Designing a minibinder against a Lactobacillaceae prophage protein

The target was a prophage protein from Lactobacillaceae, possibly a single domain of it: MNVVQVDELKIAVKAHNISLFSKRSEFDITPKLIRIFEDAGKQAWKTLNYHDVTGLGNDYYEYYDKKLDNSGYLEIKDDHLVIERPYGSDEKLYQFNKARFETFMYDLHLWEEEK

The starting minibinder was: MSERQRKFGYYGAQLKKAESAEDVRRLYEAASPSDRKHVRVLAKNAVPFNEMNLENLPPRLRELVPIFREFLEQLQ

Backbone model:
Amino acid sequence: MNVVQVDELKIAVKAHNISLFSKRSEFDITPKLIRIFEDAGKQAWKTLNYHDVTGLGNDYYEYYDKKLDNSGYLEIKDDHLVIERPYGSDEKLYQFNKARFETFMYDLHLWEEEK
Amino acid sequence: MSERQRKFGYYGAQLKKAESAEDVRRLYEAASPSDRKHVRVLAKNAVPFNEMNLENLPPRLRELVPIFREFLEQLQ
């Protein structure tokens, strides 16, 4: 398991999973952060043969409105990444599967295109 | 279903039908100015995230990757 840290955001990468950890709920979106997420996706899903290319093999899968489950809540809001947990935990956590990550990267790249 | 979700589905399906970079360019130019970002981003993201070679992609996606690369190069 590889952990990359940007500011107080920890990005933990393992086979078929990306997990976000932080004590803060808000982070600036920067080109550096986007590139780190791109590399994380390459690492997490590099062992899948015959997987779909982002956006062409799957329907859009919402990653941001996951209340009251263990995945947490993640949102792109203005120029910030917002991470929350509904149960009052001081530590914020969000977990991606491939579909959630692909739609997250689609939205993140759209944000970057609109700058 | 949101507008973003509809655009994702619509342009994803159209891009899957492309047989050349000209097909993608035609789709792009026919799209409204506000829709063109969906075509660009979907084409850009269609290239695999990981380091595996094209041989690990499904056959149709294997054909699409060089098409999308050519389209994106033409936009530069």

All structures and shifts in binding described here were computed, and none was checked by experiment.

Round 1 changed the binder with F8Y in helix 1 and N45L in helix 3. F8 had rested against target G55, D59, Y60 and Y106, while N45 hydrogen-bonded to target H109. Predicted affinity increased sharply, and the variant became the current lead. Y8 traded target G55 for T103, and L45 lay against target M105, Y106 and H109. Leucine probably suited that largely nonpolar patch, though either change could have driven the gain.

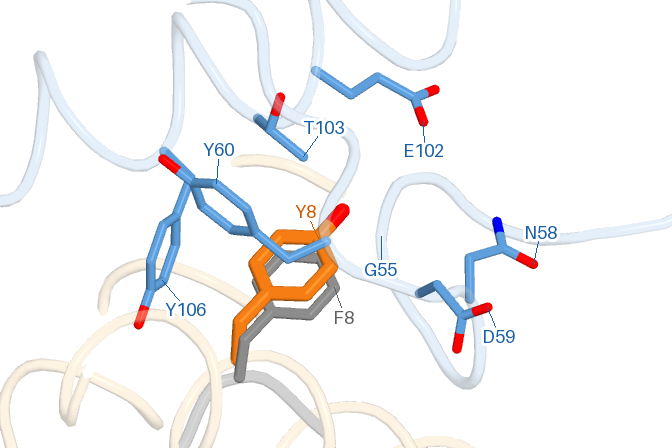
F8Y near target D59, Y60, T103 and Y106, with the old side chain gray, the new one orange and target residues blue. The close-ups each come from a single predicted structure, whose polar contacts are dashed; some don't hold up in repeat predictions, and the text doesn't count them.

Round 2 tried G12Q in helix 1 and L61V in helix 4. G12 had grazed target L56 and G57, and L61 had leaned on target D52 and V53. The pair underperformed in silico. Q12 made only glancing contact, and V61, perhaps too short, no longer reliably reached the target.

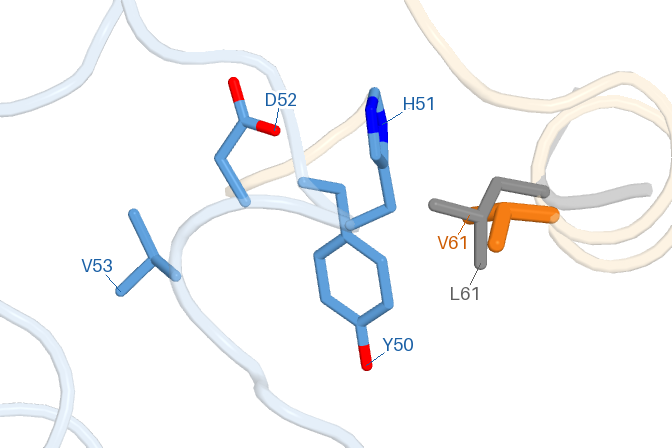
L61V beside target D52 and V53.

Round 3 paired G12L with K16F in helix 1. G12 had only skimmed the target, whereas K16 touched target L56 and formed a salt bridge with D52. Predicted affinity decreased. Both new side chains met target L56, but that may not have repaid the lost charge pair.

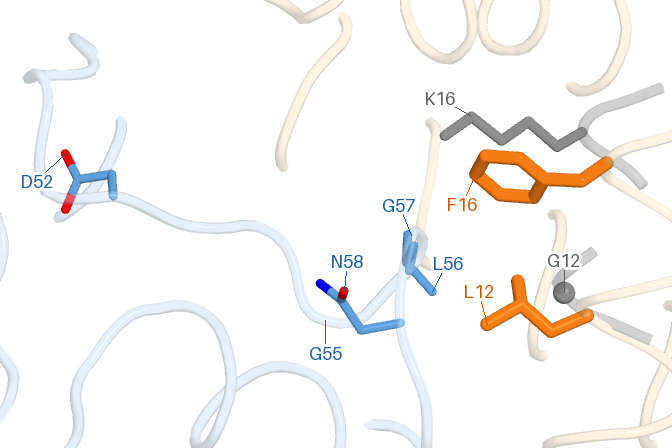
K16F and G12L near target D52, L56 and G57.

Round 4 made L15K in helix 1 and K37S in helix 3. L15 had sat against target L56, and K37 had touched target L110 and paired with E114. This design was predicted to bind far more weakly. It could not be placed reliably on the target, so its contacts were unknown.

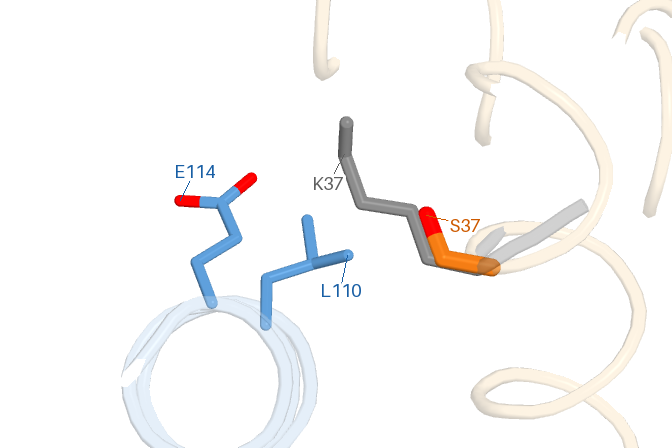
K37S with target L110 and E114.

Round 5 combined Y8F and G9R in helix 1. Y8 had contacted target D59, Y60, T103 and Y106, while G9 brushed target N58. The variant underperformed the current lead in silico. R9 gained a salt bridge to target D59, but F8 lost target T103, hinting that the tyrosine hydroxyl was useful.

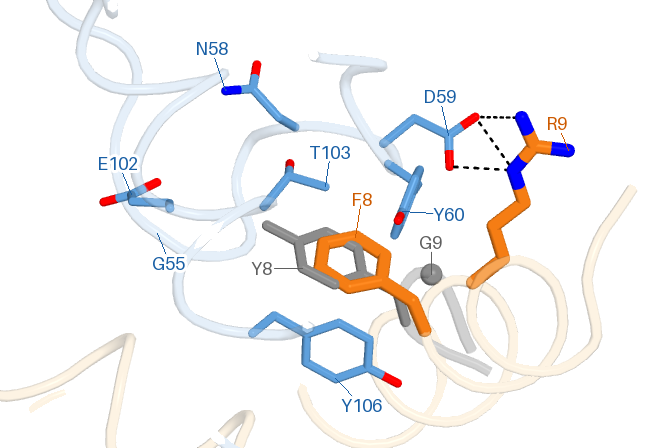
Y8F and G9R near target D59, Y60 and T103.

Round 6 tested L15K with K37R, altering the residues that met target L56, L110 and E114. Predicted affinity fell steeply, again without a trustworthy placement. Since arginine preserved the charge at position 37, suspicion fell on the shared L15K, which put a charge where leucine had met leucine.

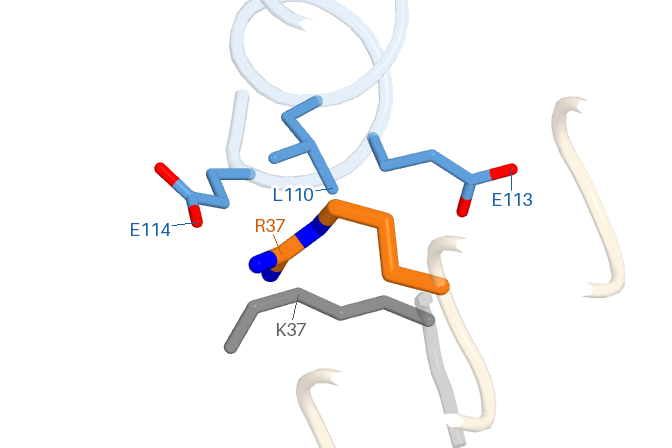
K37R, overlaid on the earlier design's pose, near target L110, E113 and E114.

Round 7 introduced V41I in helix 3 and P58S in the following loop. V41 had touched target Y106, H109 and E113, and P58 target Y50. The design was predicted to bind more tightly, and both changes were kept. I41 met target Y106, H109 and L110, while S58 made only faint contacts. The larger isoleucine may have filled this patch better. The gain came even though binder K37 lost its salt bridge to target E114.

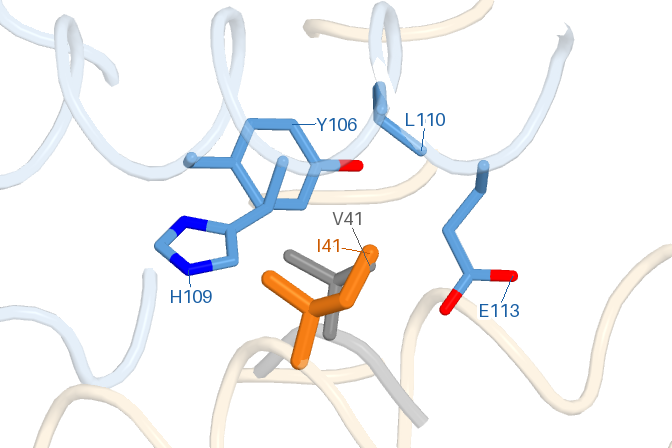
V41I against target Y106, H109, L110 and E113.

Round 8 brought Y8K together with L42S in helix 3. Both old residues had touched target Y106, with Y8 also covering G55, D59, Y60 and T103. Predicted affinity dropped sharply. K8 hydrogen-bonded to the target backbone at G55 and D59, and S42 scarcely reached the surface. Those polar bonds apparently could not replace the lost nonpolar bulk.

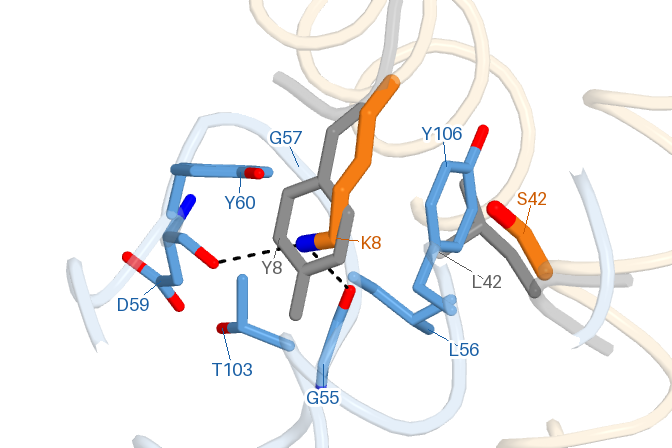
Y8K and L42S near target G55, D59 and Y106.

Round 9 placed K44Y and P48I in helix 3. K44 had just brushed target E38 and H109, and P48 had touched target K42. The variant outperformed in silico and became the current lead. Y44 lay against target E38 and H109 and hydrogen-bonded to E38, while I48 covered target E38 and K42. Fuller packing probably helped, and removing proline may have steadied the helix.

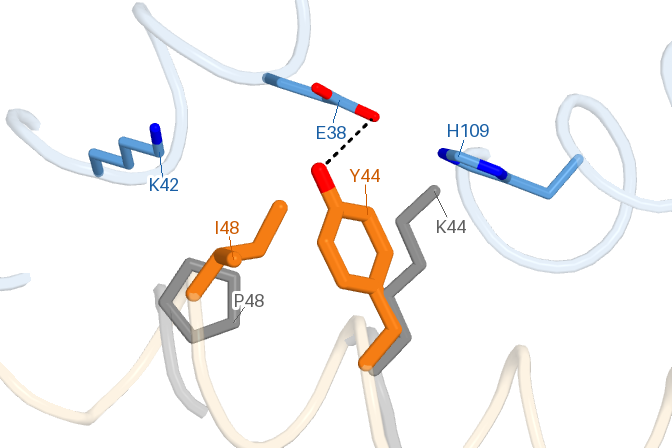
K44Y and P48I beside target E38, K42 and H109.

Round 10 applied R40G and I41S to helix 3. R40 had formed a salt bridge with target E113, and I41 had nestled against target Y106, H109 and L110. Binding was predicted to be much weaker. G40 had no lasting contact, S41 only grazed the target, and the binder shifted. Losing both the charge pair and the packing was the likely cause, and glycine can also loosen a helix.

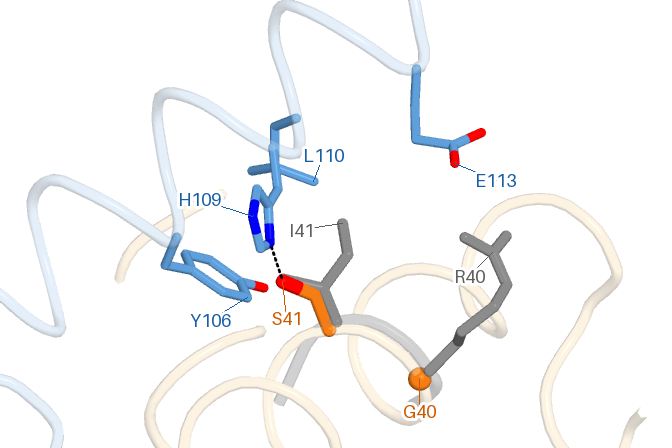
I41S and R40G near target Y106, H109, L110 and E113.

Round 11 joined Y44H with the loop change N53Q. Y44 had engaged target E38 and H109, while N53 hydrogen-bonded to target H51 and the backbone of W45, K46 and L48. Predicted affinity decreased. H44 kept only the bond to target E38, and Q53 merely touched target K46. Glutamine has the same amide as asparagine, so its extra length probably spoiled the fit.

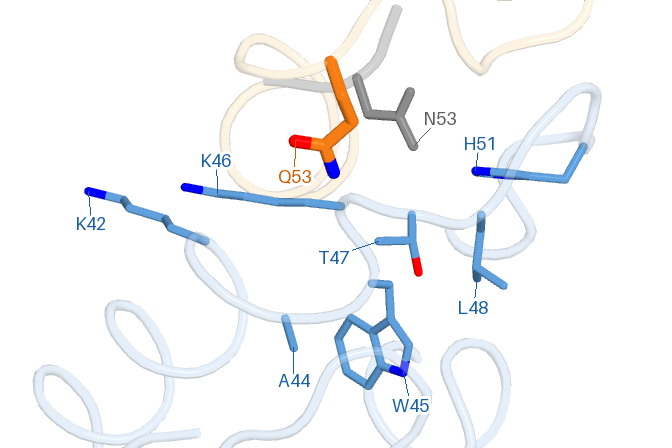
N53Q among target W45, K46, L48 and H51.

Round 12 tried I48F with L57F in the loop. I48 had contacted target E38 and K42, and L57 target H51, D52 and V53. The design underperformed by a wide margin in silico. F48 kept the same partners, but F57 left its own for target Y50, suggesting that the ring did not fit leucine's site.

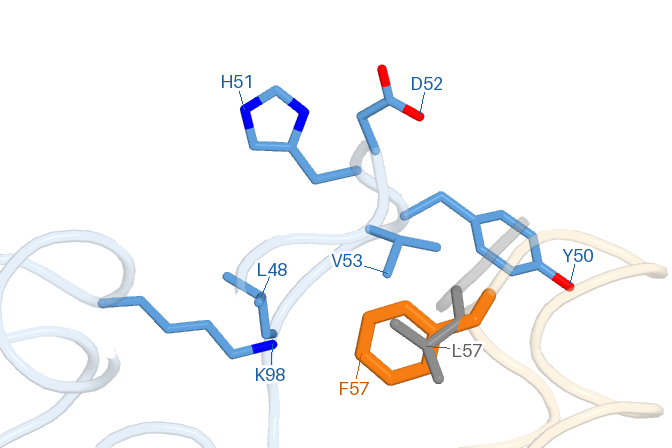
L57F near target Y50, H51, D52 and V53.

Round 13 made K7F in helix 1 and F49H in helix 3. K7 had skimmed target Y106, and F49 had rested on target E38, G41, F101 and M105. The result was predicted to bind more weakly. F7 stayed peripheral, while H49 touched target F101, E102 and M105. Its smaller, more polar ring probably suited the hydrophobic patch less well.

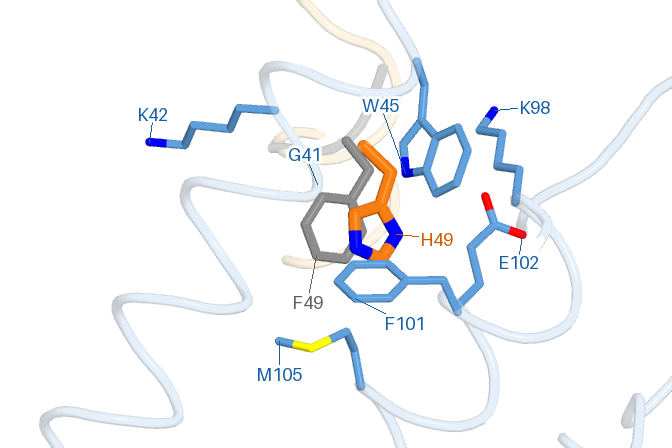
F49H beside target G41, F101, E102 and M105.

Round 14 tested Y44R and F49Y. Both old rings had touched target E38, with Y44 extending to H109 and F49 to G41, F101 and M105. Predicted affinity went down. R44 formed a salt bridge with target E38 but left H109, while Y49 kept the old partners. Lost packing or a poorly accommodated hydroxyl could have been responsible.

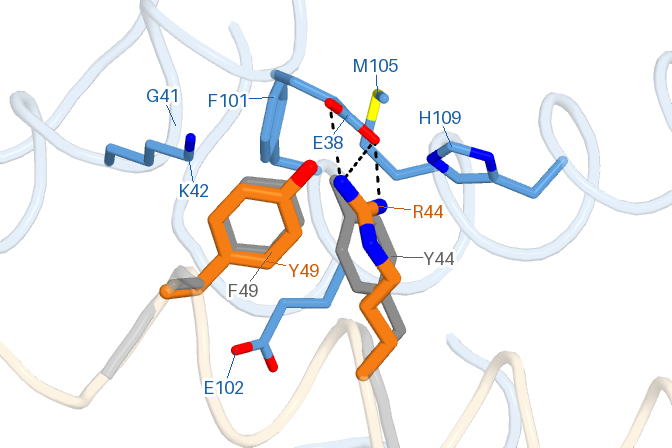
F49Y and Y44R near target E38, F101, M105 and H109.

Round 15 combined Y44L and L57A. Y44 had spanned target E38 and H109, and L57 target H51 through V53. In silico, the pair underperformed. L44 only brushed target H109, and A57 retained just target H51, so both probably lacked the necessary reach.

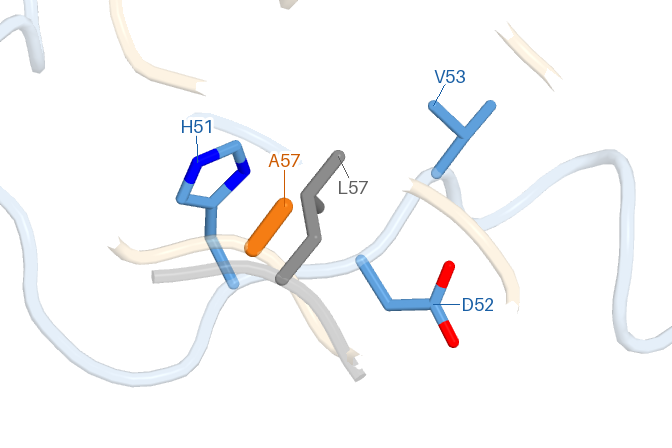
L57A beside target H51, D52 and V53.

Round 16 put L42W and N50F into helix 3. L42 had touched target G55 and Y106, while N50 touched target V53 and hydrogen-bonded to H51 and K98. Weaker binding was predicted. W42 moved to target L56, and F50 met target W45 and L56. The added bulk apparently did not offset the lost hydrogen bonds and original packing.

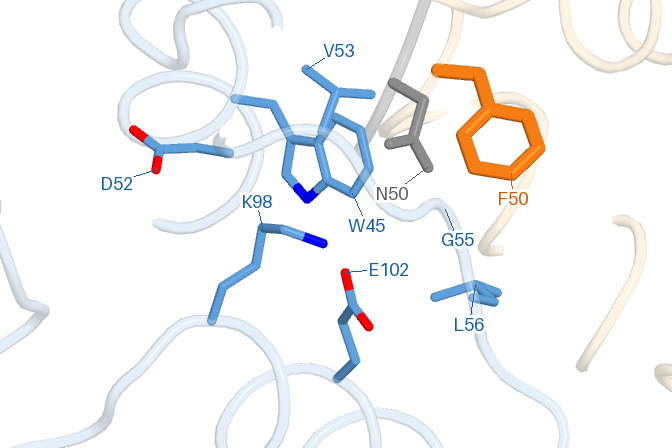
N50F near target W45, V53, L56 and K98.

Round 17 paired F49N with N53I. F49 had covered the patch around target F101 and M105, and N53 had bonded to the target backbone and H51. Predicted affinity declined. N49 touched only target E102, and I53 only target K46. Each site had probably received the chemistry better suited to the other.

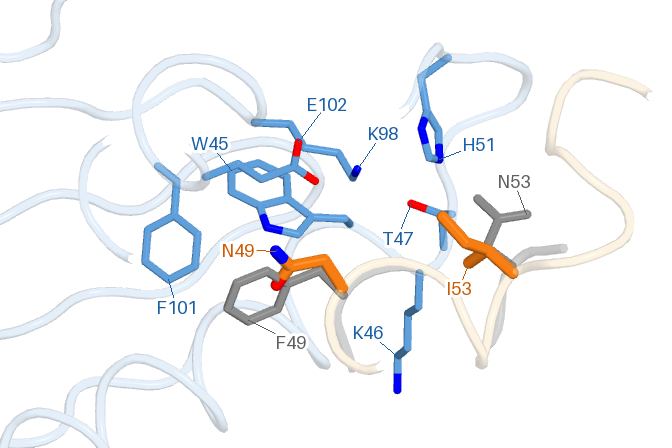
N53I and F49N near target K46, H51, F101 and E102.

Round 18 introduced Y44N and N50I, replacing the hydrogen-bond partners of target E38 and of target H51 and K98, respectively. The variant underperformed the current lead in silico. N44 hardly reached target H109, and I50 kept only target V53. The missing bonds plausibly accounted for the decline.

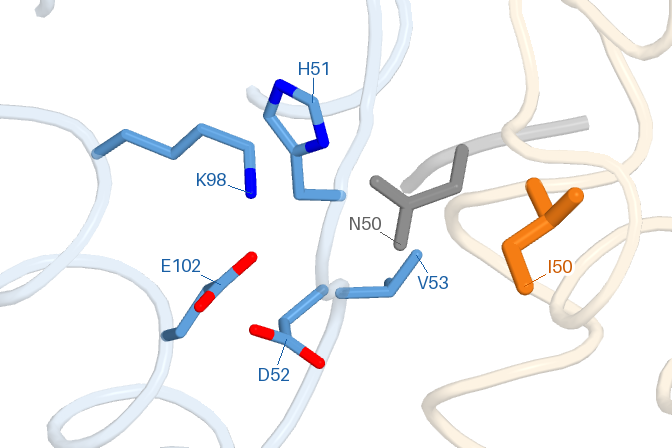
N50I beside target H51, V53 and K98.

Round 19 tried N50D and L57Y. N50 had bonded to target H51 and K98, and L57 had lain along target H51 through V53. This design was predicted to bind more weakly. D50 formed a salt bridge with target K98 but sat near the negative E102, and Y57 exchanged its packing for a hydrogen bond to target K98. Repulsion and lost packing may have outweighed the new bonds.

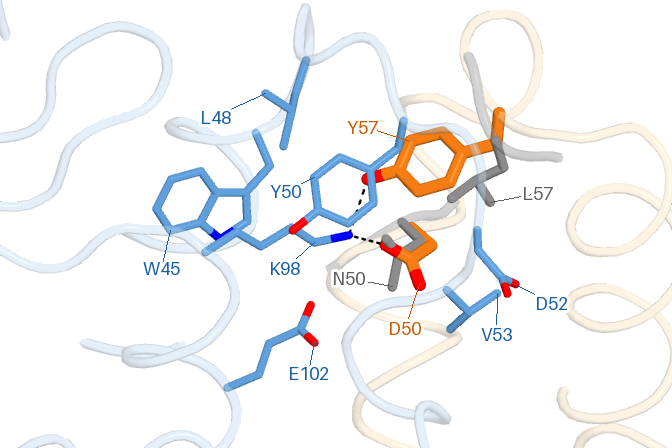
N50D and L57Y near target V53, K98 and E102.

The best design overall came from round 9 and carried F8Y, V41I, K44Y, N45L, P48I and P58S. It had a confidently modelled interface and was predicted to bind far more tightly than the start.

Its sequence was: MSERQRKYGYYGAQLKKAESAEDVRRLYEAASPSDRKHVRILAYLAVIFNEMNLENLSPRLRELVPIFREFLEQLQ

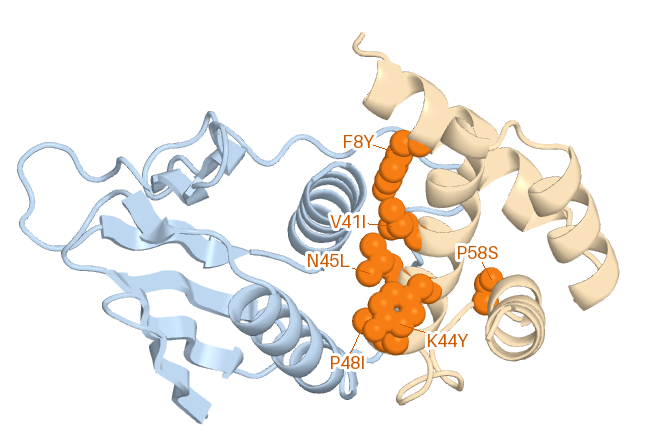
The final complex, with the target pale blue, the binder pale orange and side chains that differ from the start as orange spheres.

Taken together, the predictions favored nonpolar packing around target M105, Y106, H109 and L110, supplied by binder Y8, I41, L42 and L45. They also favored binder Y44 spanning target E38 and H109, I48 against target K42, F49 on target F101 and M105, and leucines at binder positions 15, 57 and 61 along the target loop from H51 to L56. Polar contacts belonged at specific sites: binder N50 and N53 for hydrogen bonds around target H51, and binder R4 and R40 for salt bridges to target D107 and E113.

The predictions disfavored lysine at binder positions 8 and 15, serine at 41 and 42, aromatic rings or alanine at 57, and every tested replacement for Y44, F49, N50 or N53. A new salt bridge was not enough when packing was lost alongside it. Because changes always came in pairs, these preferences for individual positions remain inferences.